A minibinder for the outer membrane lipoprotein Blc

The target, bacterial Blc: MSSNHLVTRTVLYLLLLAGLAACRHPQPESVPLVTVSSVELERYTGRWYEIAKIPNTFQRQCVSDTTANYSRVADGTITVVNRCRLRDGQFDEARAVARVTDPRSNAKLEVSFFSLLGWRPVWGDYWILALGSDYEYAVVGEPGRRYGWILARTPALPAATRDTINQRLHDLGYRPESFEDSLHSAGR

The starting minibinder, 64 residues long: MSEEEKKKLAKEMAKRMIEHGLNTEEDAEEFKKKFEKAARWSQIDMELIEFAFEAYEEVKEKYL

This is the structural model for those sequences.
């Protein structure tokens, strides 16, 4: 075996491995997302206005007036009714079922919009990350921080409250600037 | 969800539909409408929808 070919092959092999490692940055390990310690589900029910959200593909049809309405069911689940205005001015509405996945806090839930013969094959995470002391606002997200919502009992929040929420989002590892304000109208 | 997991879930949905006698073109259209509507409000992506429709047609073909 030629020593020249052995050295050449070894150097090329190492450079290829180093090149692959350099071209593929390791994803930083996710810091676990923390929720509020306790939620009174009875106080969490009712209407919520979407104040802002991280843009997502499953709400692209929504142009304004996005709301969620939550109500408890005797079996311990939560009925979800989401509404938004479409580009043609008509409203879209979807019903879902939510369930608590952490009964110690009630702050980690899952939501399912699709049922097949009584089976719900797909669930999305719904984690309550911050909650006003009077339940006047809520911050909702999920463990990957790919999605997030700011909800309120009114269609707008005071600037001071938004500043408090943005600081909380930052402390939670979210980027507050990635949230886009949602539009609400007084009627049309 | 990985591609493999989406394919497995799609086949399970199709199997349940066919086993419950939901095997007509009208049943397939209703399934598609419901699933696409749910995707407008949830993290159901287009890949899962495509796999679900493909799996349904495959299972229906074997059943009939």
């Amino acid at each position: 075996m030629s020593s020249n070919h052995l050295v050449t092959r070894t150097v090329l092999y190492l450079l290829l491995l180093a090149g692959l490692a350099a071209c593929r940055h390791p994803q930083p390990e996710s810091v676990p997302l923390v929720t509020v310690s306790s939620v009174e589900l009875e106080r969490y029910t009712g209407r919520w206005y979407e104040i802002a959200k991280i843009p997502n593909t499953f709400q692209r049809q929504c142009v304004s007036d996005t709301t969620a309405n939550y109500s408890r069911v005797a079996d311990g689940t939560i009925t979800v009714v989401n509404r938004c205005r479409l580009r043609d001015g008509q409203f879209d509405e979807a019903r879902a079922v939510a369930r608590v996945t952490d009964p110690r806090s009630n702050a980690k839930l899952e939501v399912s919009f699709f049922s097949l013969l009584g089976w719900r094959p797909v669930w999305g995470d719904y984690w309550i990350l911050a909650l006003g002391s009077d339940y006047e606002y809520a911050v909702v997200g999920e463990p990957g921080r790919r999605y997030g919502w700011i909800l309120a009992r009114t269609p707008a929040l005071p600037a001071a409250t938004r500043d408090t929420i943005n600081q909380r989002l930052h402390d939670l590892g979210y980027r507050p600037e990635s949230f886009e304000d949602s539009l609400h109208s007084a009627g049309r | 969800m990985s591609e493999e997991e989406k394919k497995k879930l799609a086949k399970e949905m199709a199997k349940r539909m066919i086993e419950h006698g939901l095997n007509t073109e009208e049943d397939a259209e209703e399934f598609k409408k419901k699933f696409e509507k749910a995707a407008r409000w949830s993290q159901i992506d287009m890949e899962l929808i495509e796999f679900a429709f493909e799996a349904y047609e495959e299972v229906k073909e074997k059943y009939l």

The site is mostly loop, and largely hydrophobic. The binder's first helix and the loop after it lie against Blc's Leu116, Leu117, Trp119 and Pro121. Its second helix crosses Blc's Phe113 and Phe114 and reaches the strands carrying Asn82 to Cys84 and Asp92 to Ala94. The next binder loop meets Blc's Phe58, Val122 and Tyr147. All structures here are computational predictions, and each outcome is calculated from the modelled interface rather than measured.

Each step makes a replacement in the incumbent, the best design so far. The first, A28I, is predicted to be neutral. Neither alanine nor isoleucine at this position in the second helix keeps any lasting contact with Blc, so the added bulk presumably has nothing to engage. The starting design remains the incumbent.

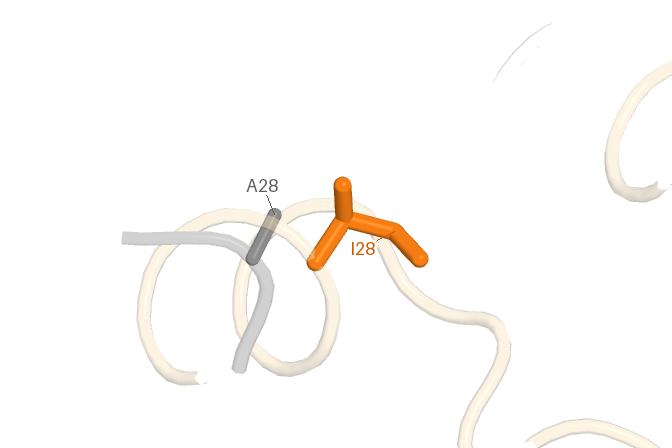
A28I, with the old side chain gray and the new one orange; target residues, blue in the close-ups, are too distant to appear here. Each close-up shows one of several predicted models, with close polar atoms joined by dashes; the discussion ignores those that don't recur across predictions.

K62E leaves computed binding about where it was. The charge reversal falls in the third helix, where neither side chain engages Blc. As in the previous step, a backbone hydrogen bond between the binder's Trp41 and Blc's Phe58 disappears at no evident cost. The replacement is not kept.

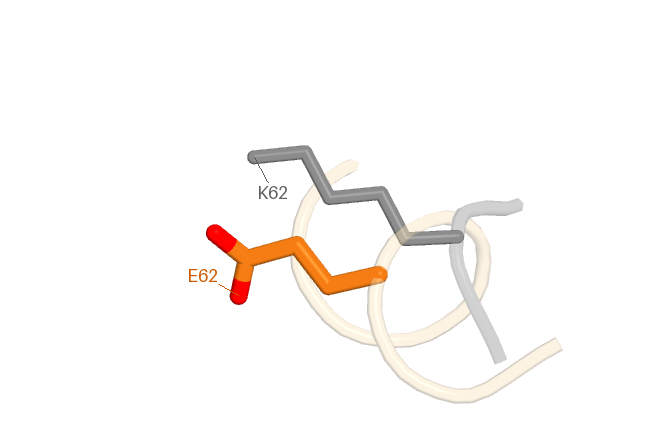
K62E, with the old binder superimposed on the new pose and no target residue near enough to draw.

With L22I, the design is predicted to bind more weakly. Leu22, in the loop after the binder's first helix, rests against Blc's Leu117, which isoleucine only grazes. The two are equally large, but isoleucine branches nearer the backbone, and that shape probably reaches this partner less well. Leucine stays.

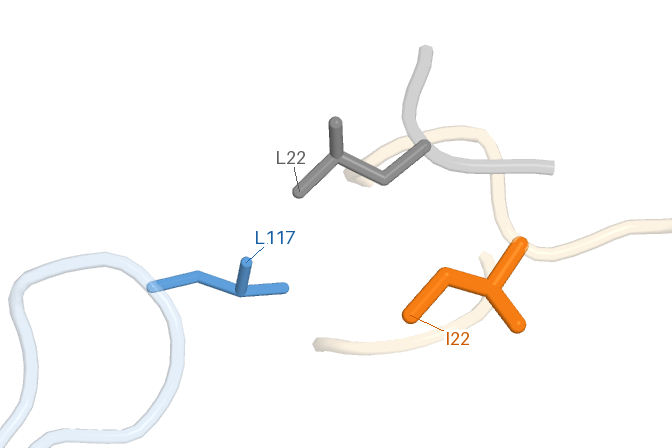
L22I beside Blc's Leu117.

F31D sends predicted affinity sharply down. Phe31, in the binder's second helix, lies against Blc's Phe114, whereas aspartate finds no stable partner. The pose shifts, the binder's Met13 loses Blc's Leu116 and Pro121, and its Phe35 comes off Phe114. A short, charged side chain is costly to bury among hydrophobic ones, which likely explains the disruption. The incumbent stands.

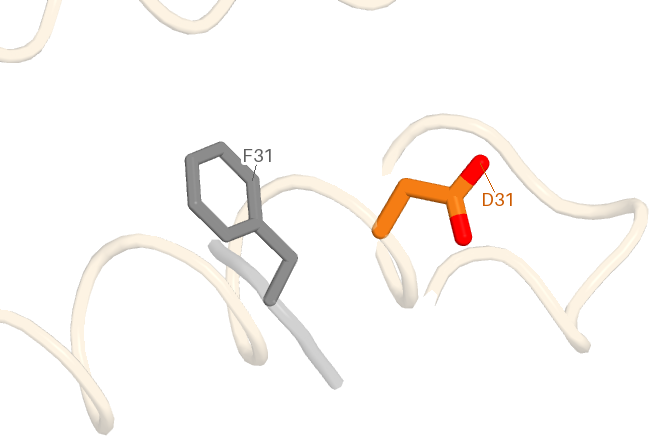
F31D, with the old binder overlaid on the new pose and no target residue within drawing range.

F53L is predicted to be beneficial. Neither residue at this third-helix position holds a contact with Blc. Elsewhere, the binder's Trp41 settles against Blc's Asp92 and loses its backbone bond to Phe58, but the neutral A28I shows the same changes, so the contacts do not explain the gain. The design with Leu53 becomes the incumbent.

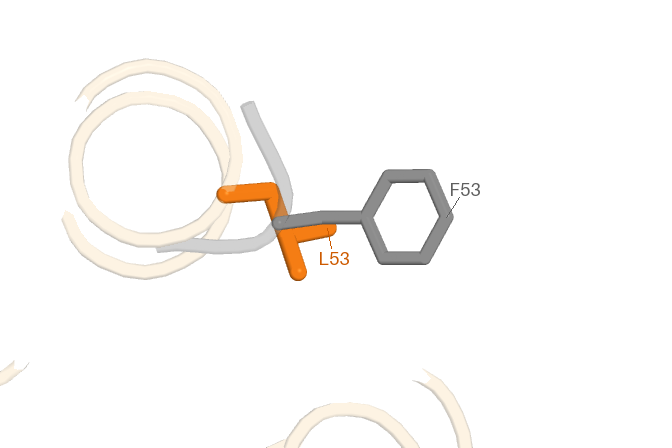
F53L, with no target residue close enough to show.

Computed binding goes down with W41G. At the end of the binder's second helix, Trp41 spreads across Blc's Cys62, Asn82, Arg83, Cys84, Asp92, Glu93, Ala94 and Phe113, and hydrogen-bonds to Asp92. Glycine merely brushes Phe58 and Phe113, and the backbone hydrogen bond from the binder's Arg40 to Blc's Gln61 goes too. Uncovering so broad a surface is the likely cost, and tryptophan is retained.

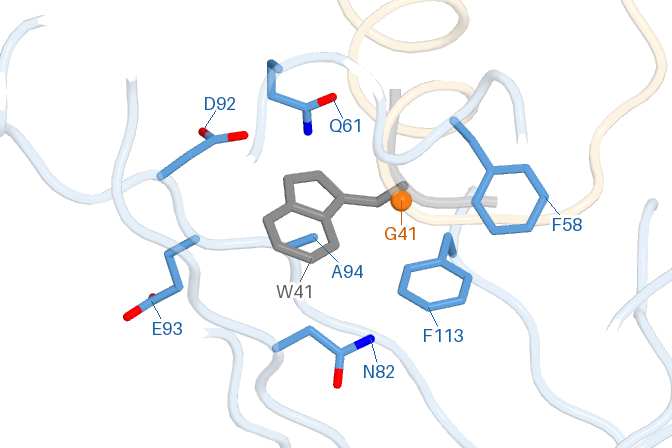
W41G among Blc's Phe58, Gln61, Asn82, Asp92, Glu93, Ala94 and Phe113.

R16W is predicted to be deleterious. Arg16, in the binder's first helix, lies along Blc's Trp119. Tryptophan keeps that contact, adds Leu116 and Leu117, and hydrogen-bonds to the Leu116 backbone. However, the binder's Leu9 loses Blc's Pro121 and its Glu12 loses Trp119. The ring may win its local contacts at the expense of the earlier turns of the helix, and it is not carried forward.

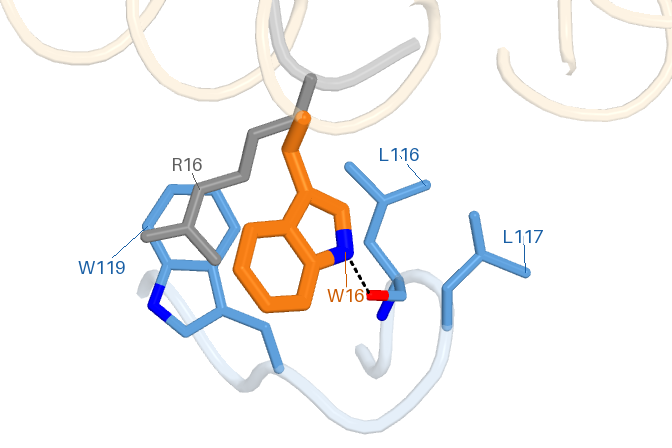
R16W with Blc's Leu116, Leu117 and Trp119.

Predicted affinity falls with A38L. Ala38, in the binder's second helix, sits against both Phe113 and Phe114 of Blc, while leucine keeps only Phe114. The binder's Lys34 also loses its hold on Phe114 and the Ser115 backbone, although its Arg40 gains contacts and its Met13 trades partners. The space seems to suit a methyl group better than a longer branch, so alanine stays.

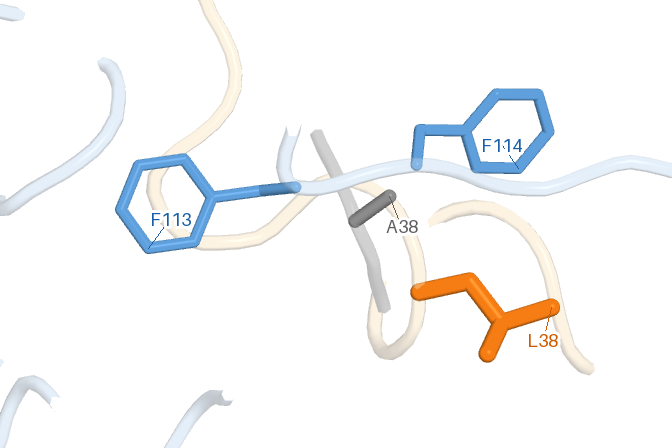
A38L next to Blc's Phe113 and Phe114.

The S42T variant is predicted to bind more weakly. Serine and threonine, in the loop after the second helix, both touch Blc's Phe113, and the contacts offer no explanation. The extra methyl might sit awkwardly in the turn, but that is conjecture. The incumbent is unchanged.

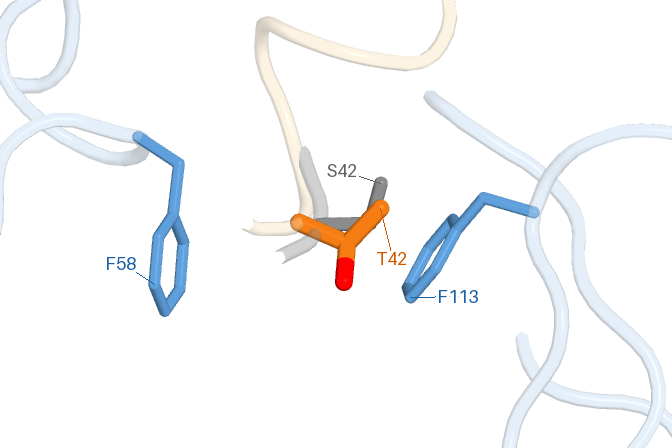
S42T with Blc's Phe58 and Phe113.

With K34W, computed binding goes down steeply. Lys34, in the binder's second helix, leans on Blc's Phe114 and hydrogen-bonds to the Ser115 backbone. Tryptophan touches Phe114, Ser115 and Leu116 but lacks that bond. Meanwhile the binder's Phe31 loses Phe114 and Leu116, and its Ala38 loses Phe113. The ring appears to displace its own neighbours, and new contacts at the binder's Arg40 and Trp41 do not compensate. Lysine is kept.

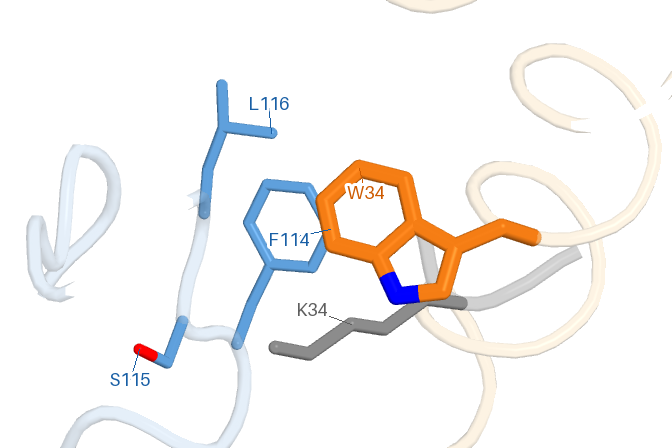
K34W against Blc's Phe114, Ser115 and Leu116.

M13Y is predicted to be strongly deleterious. Met13, in the binder's first helix, nestles among Blc's Leu116, Trp119 and Pro121. Tyrosine keeps these partners and adds Phe114, so contacts alone do not account for the drop. Flexible methionine may fit where a rigid ring with a polar hydroxyl fits poorly. The replacement is dropped.

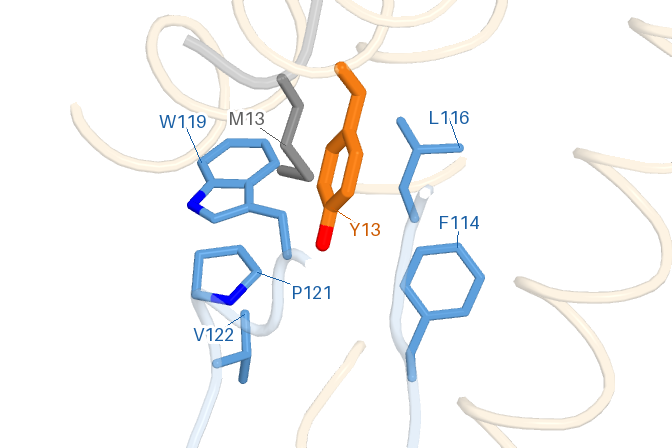
M13Y amid Blc's Phe114, Leu116, Trp119, Pro121 and Val122.

With I49L, predicted affinity rises. Neither side chain at this third-helix position makes lasting contact with Blc, and the interface contacts are unchanged. An effect on the binder's own packing or helix stability is possible, since leucine suits helices better than isoleucine. Leu49 joins Leu53 in the incumbent.

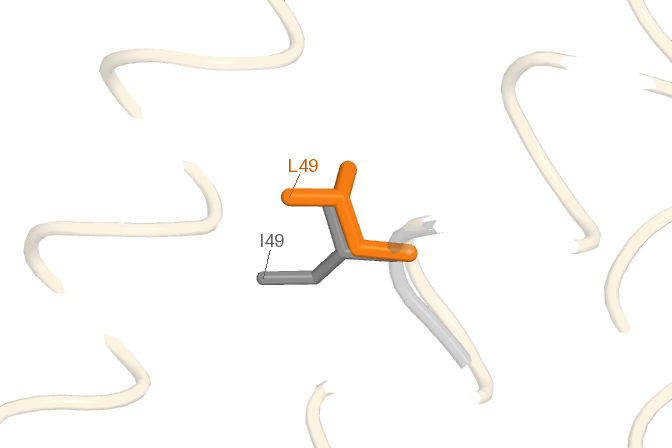
I49L, with no target residue near enough to appear.

F31D, now made in this updated incumbent, is predicted to bind far more weakly. The binder's Phe31 here touches both Phe114 and Leu116 of Blc, and aspartate holds neither. The binder's Met13 slips from Leu116 to Phe114, and its Lys34 loses the bond to the Ser115 backbone. A large loss in both backgrounds suggests that the ring supports this whole patch, and it stays.

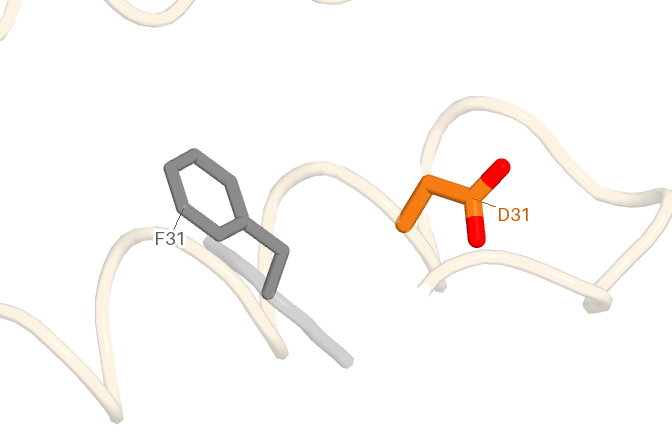
F31D, with the old binder laid over the new pose and no target residue close enough to draw.

The Q43P variant is predicted to bind more tightly. Proline, in the loop after the second helix, meets Blc's Phe58 and Tyr147 just as glutamine does. Nearby, the binder's Lys37 gains a hydrogen bond to the backbone of Blc's Glu93, while Blc's Asp92 loses its salt bridge with Arg40 and its hydrogen bond with Trp41. Proline restricts the backbone and often sits well against aromatic rings, and either property could contribute. Pro43 is carried forward.

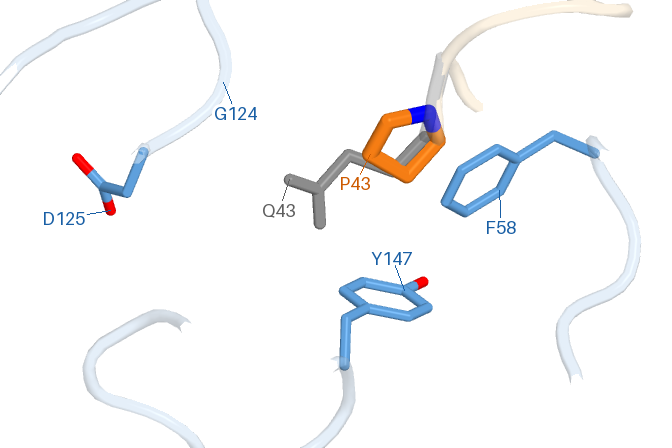
Q43P with Blc's Phe58, Gly124, Asp125 and Tyr147.

Computed binding goes down with W41R. Arginine forms a salt bridge with Blc's Asp92, bonds to the Glu93 backbone and still touches Ala94, but gives up tryptophan's contacts with Cys62, Asn82, Arg83, Cys84 and Phe113. The binder's Lys37 also loses its own links to Asp92 and Glu93. Arginine thus seems only to take over polar interactions already supplied, while covering less surface. Tryptophan remains.

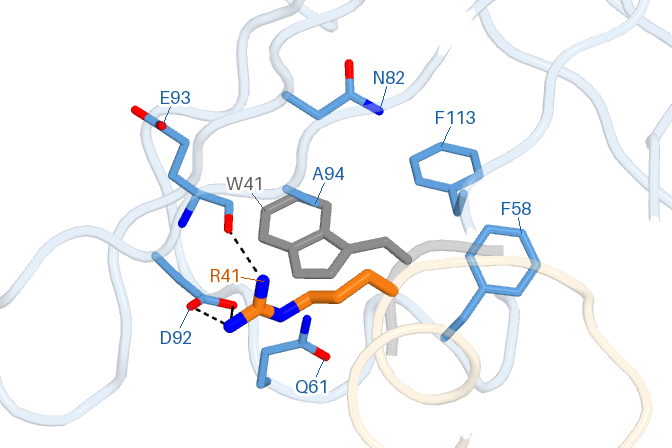
W41R among Blc's Phe58, Gln61, Asn82, Asp92, Glu93, Ala94 and Phe113.

The best design overall is Q43P/I49L/F53L: MSEEEKKKLAKEMAKRMIEHGLNTEEDAEEFKKKFEKAARWSPIDMELLEFALEAYEEVKEKYL

It is predicted to bind far more tightly than the starting design, and its interface is modelled with confidence.

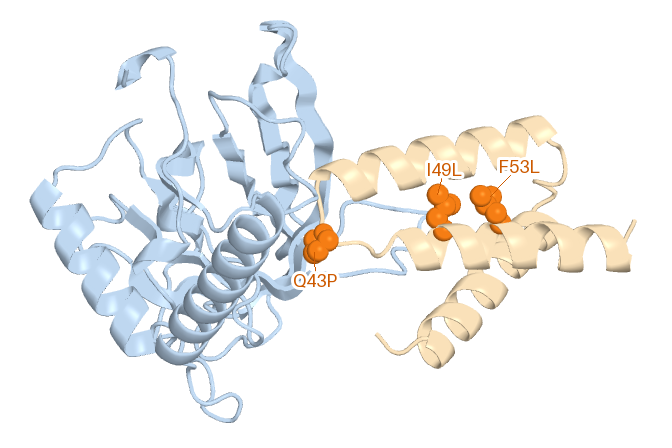
The final complex, with Blc pale blue, the binder pale orange and the side chains changed by Q43P/I49L/F53L as orange spheres.

The predictions favor a binder that fits closely around Blc's hydrophobic loop from Phe113 to Val122. On the binder, that means an aromatic Phe31, a flexible Met13, leucine at 22, and small residues at 38 and 42. Long, slender Arg16 and Lys34 lie against the target's rings, with the lysine also bonding to its backbone. Toward the strands, the models favor the broad ring of Trp41, with Lys37 supplying a charge for Blc's Asp92, and Pro43 facing Blc's Phe58 and Tyr147. Leucines at binder positions 49 and 53 are favored too, for reasons the contacts do not reveal.

The predictions argue against aspartate at 31, glycine or arginine at 41, side chains branched near the backbone at 22 and 42, and added bulk at 13, 16, 34 and 38. At 13, 16 and 34, a large aromatic touches more of Blc yet lowers predicted affinity, so a new contact is best judged together with its fit and its effect on the neighbouring residues.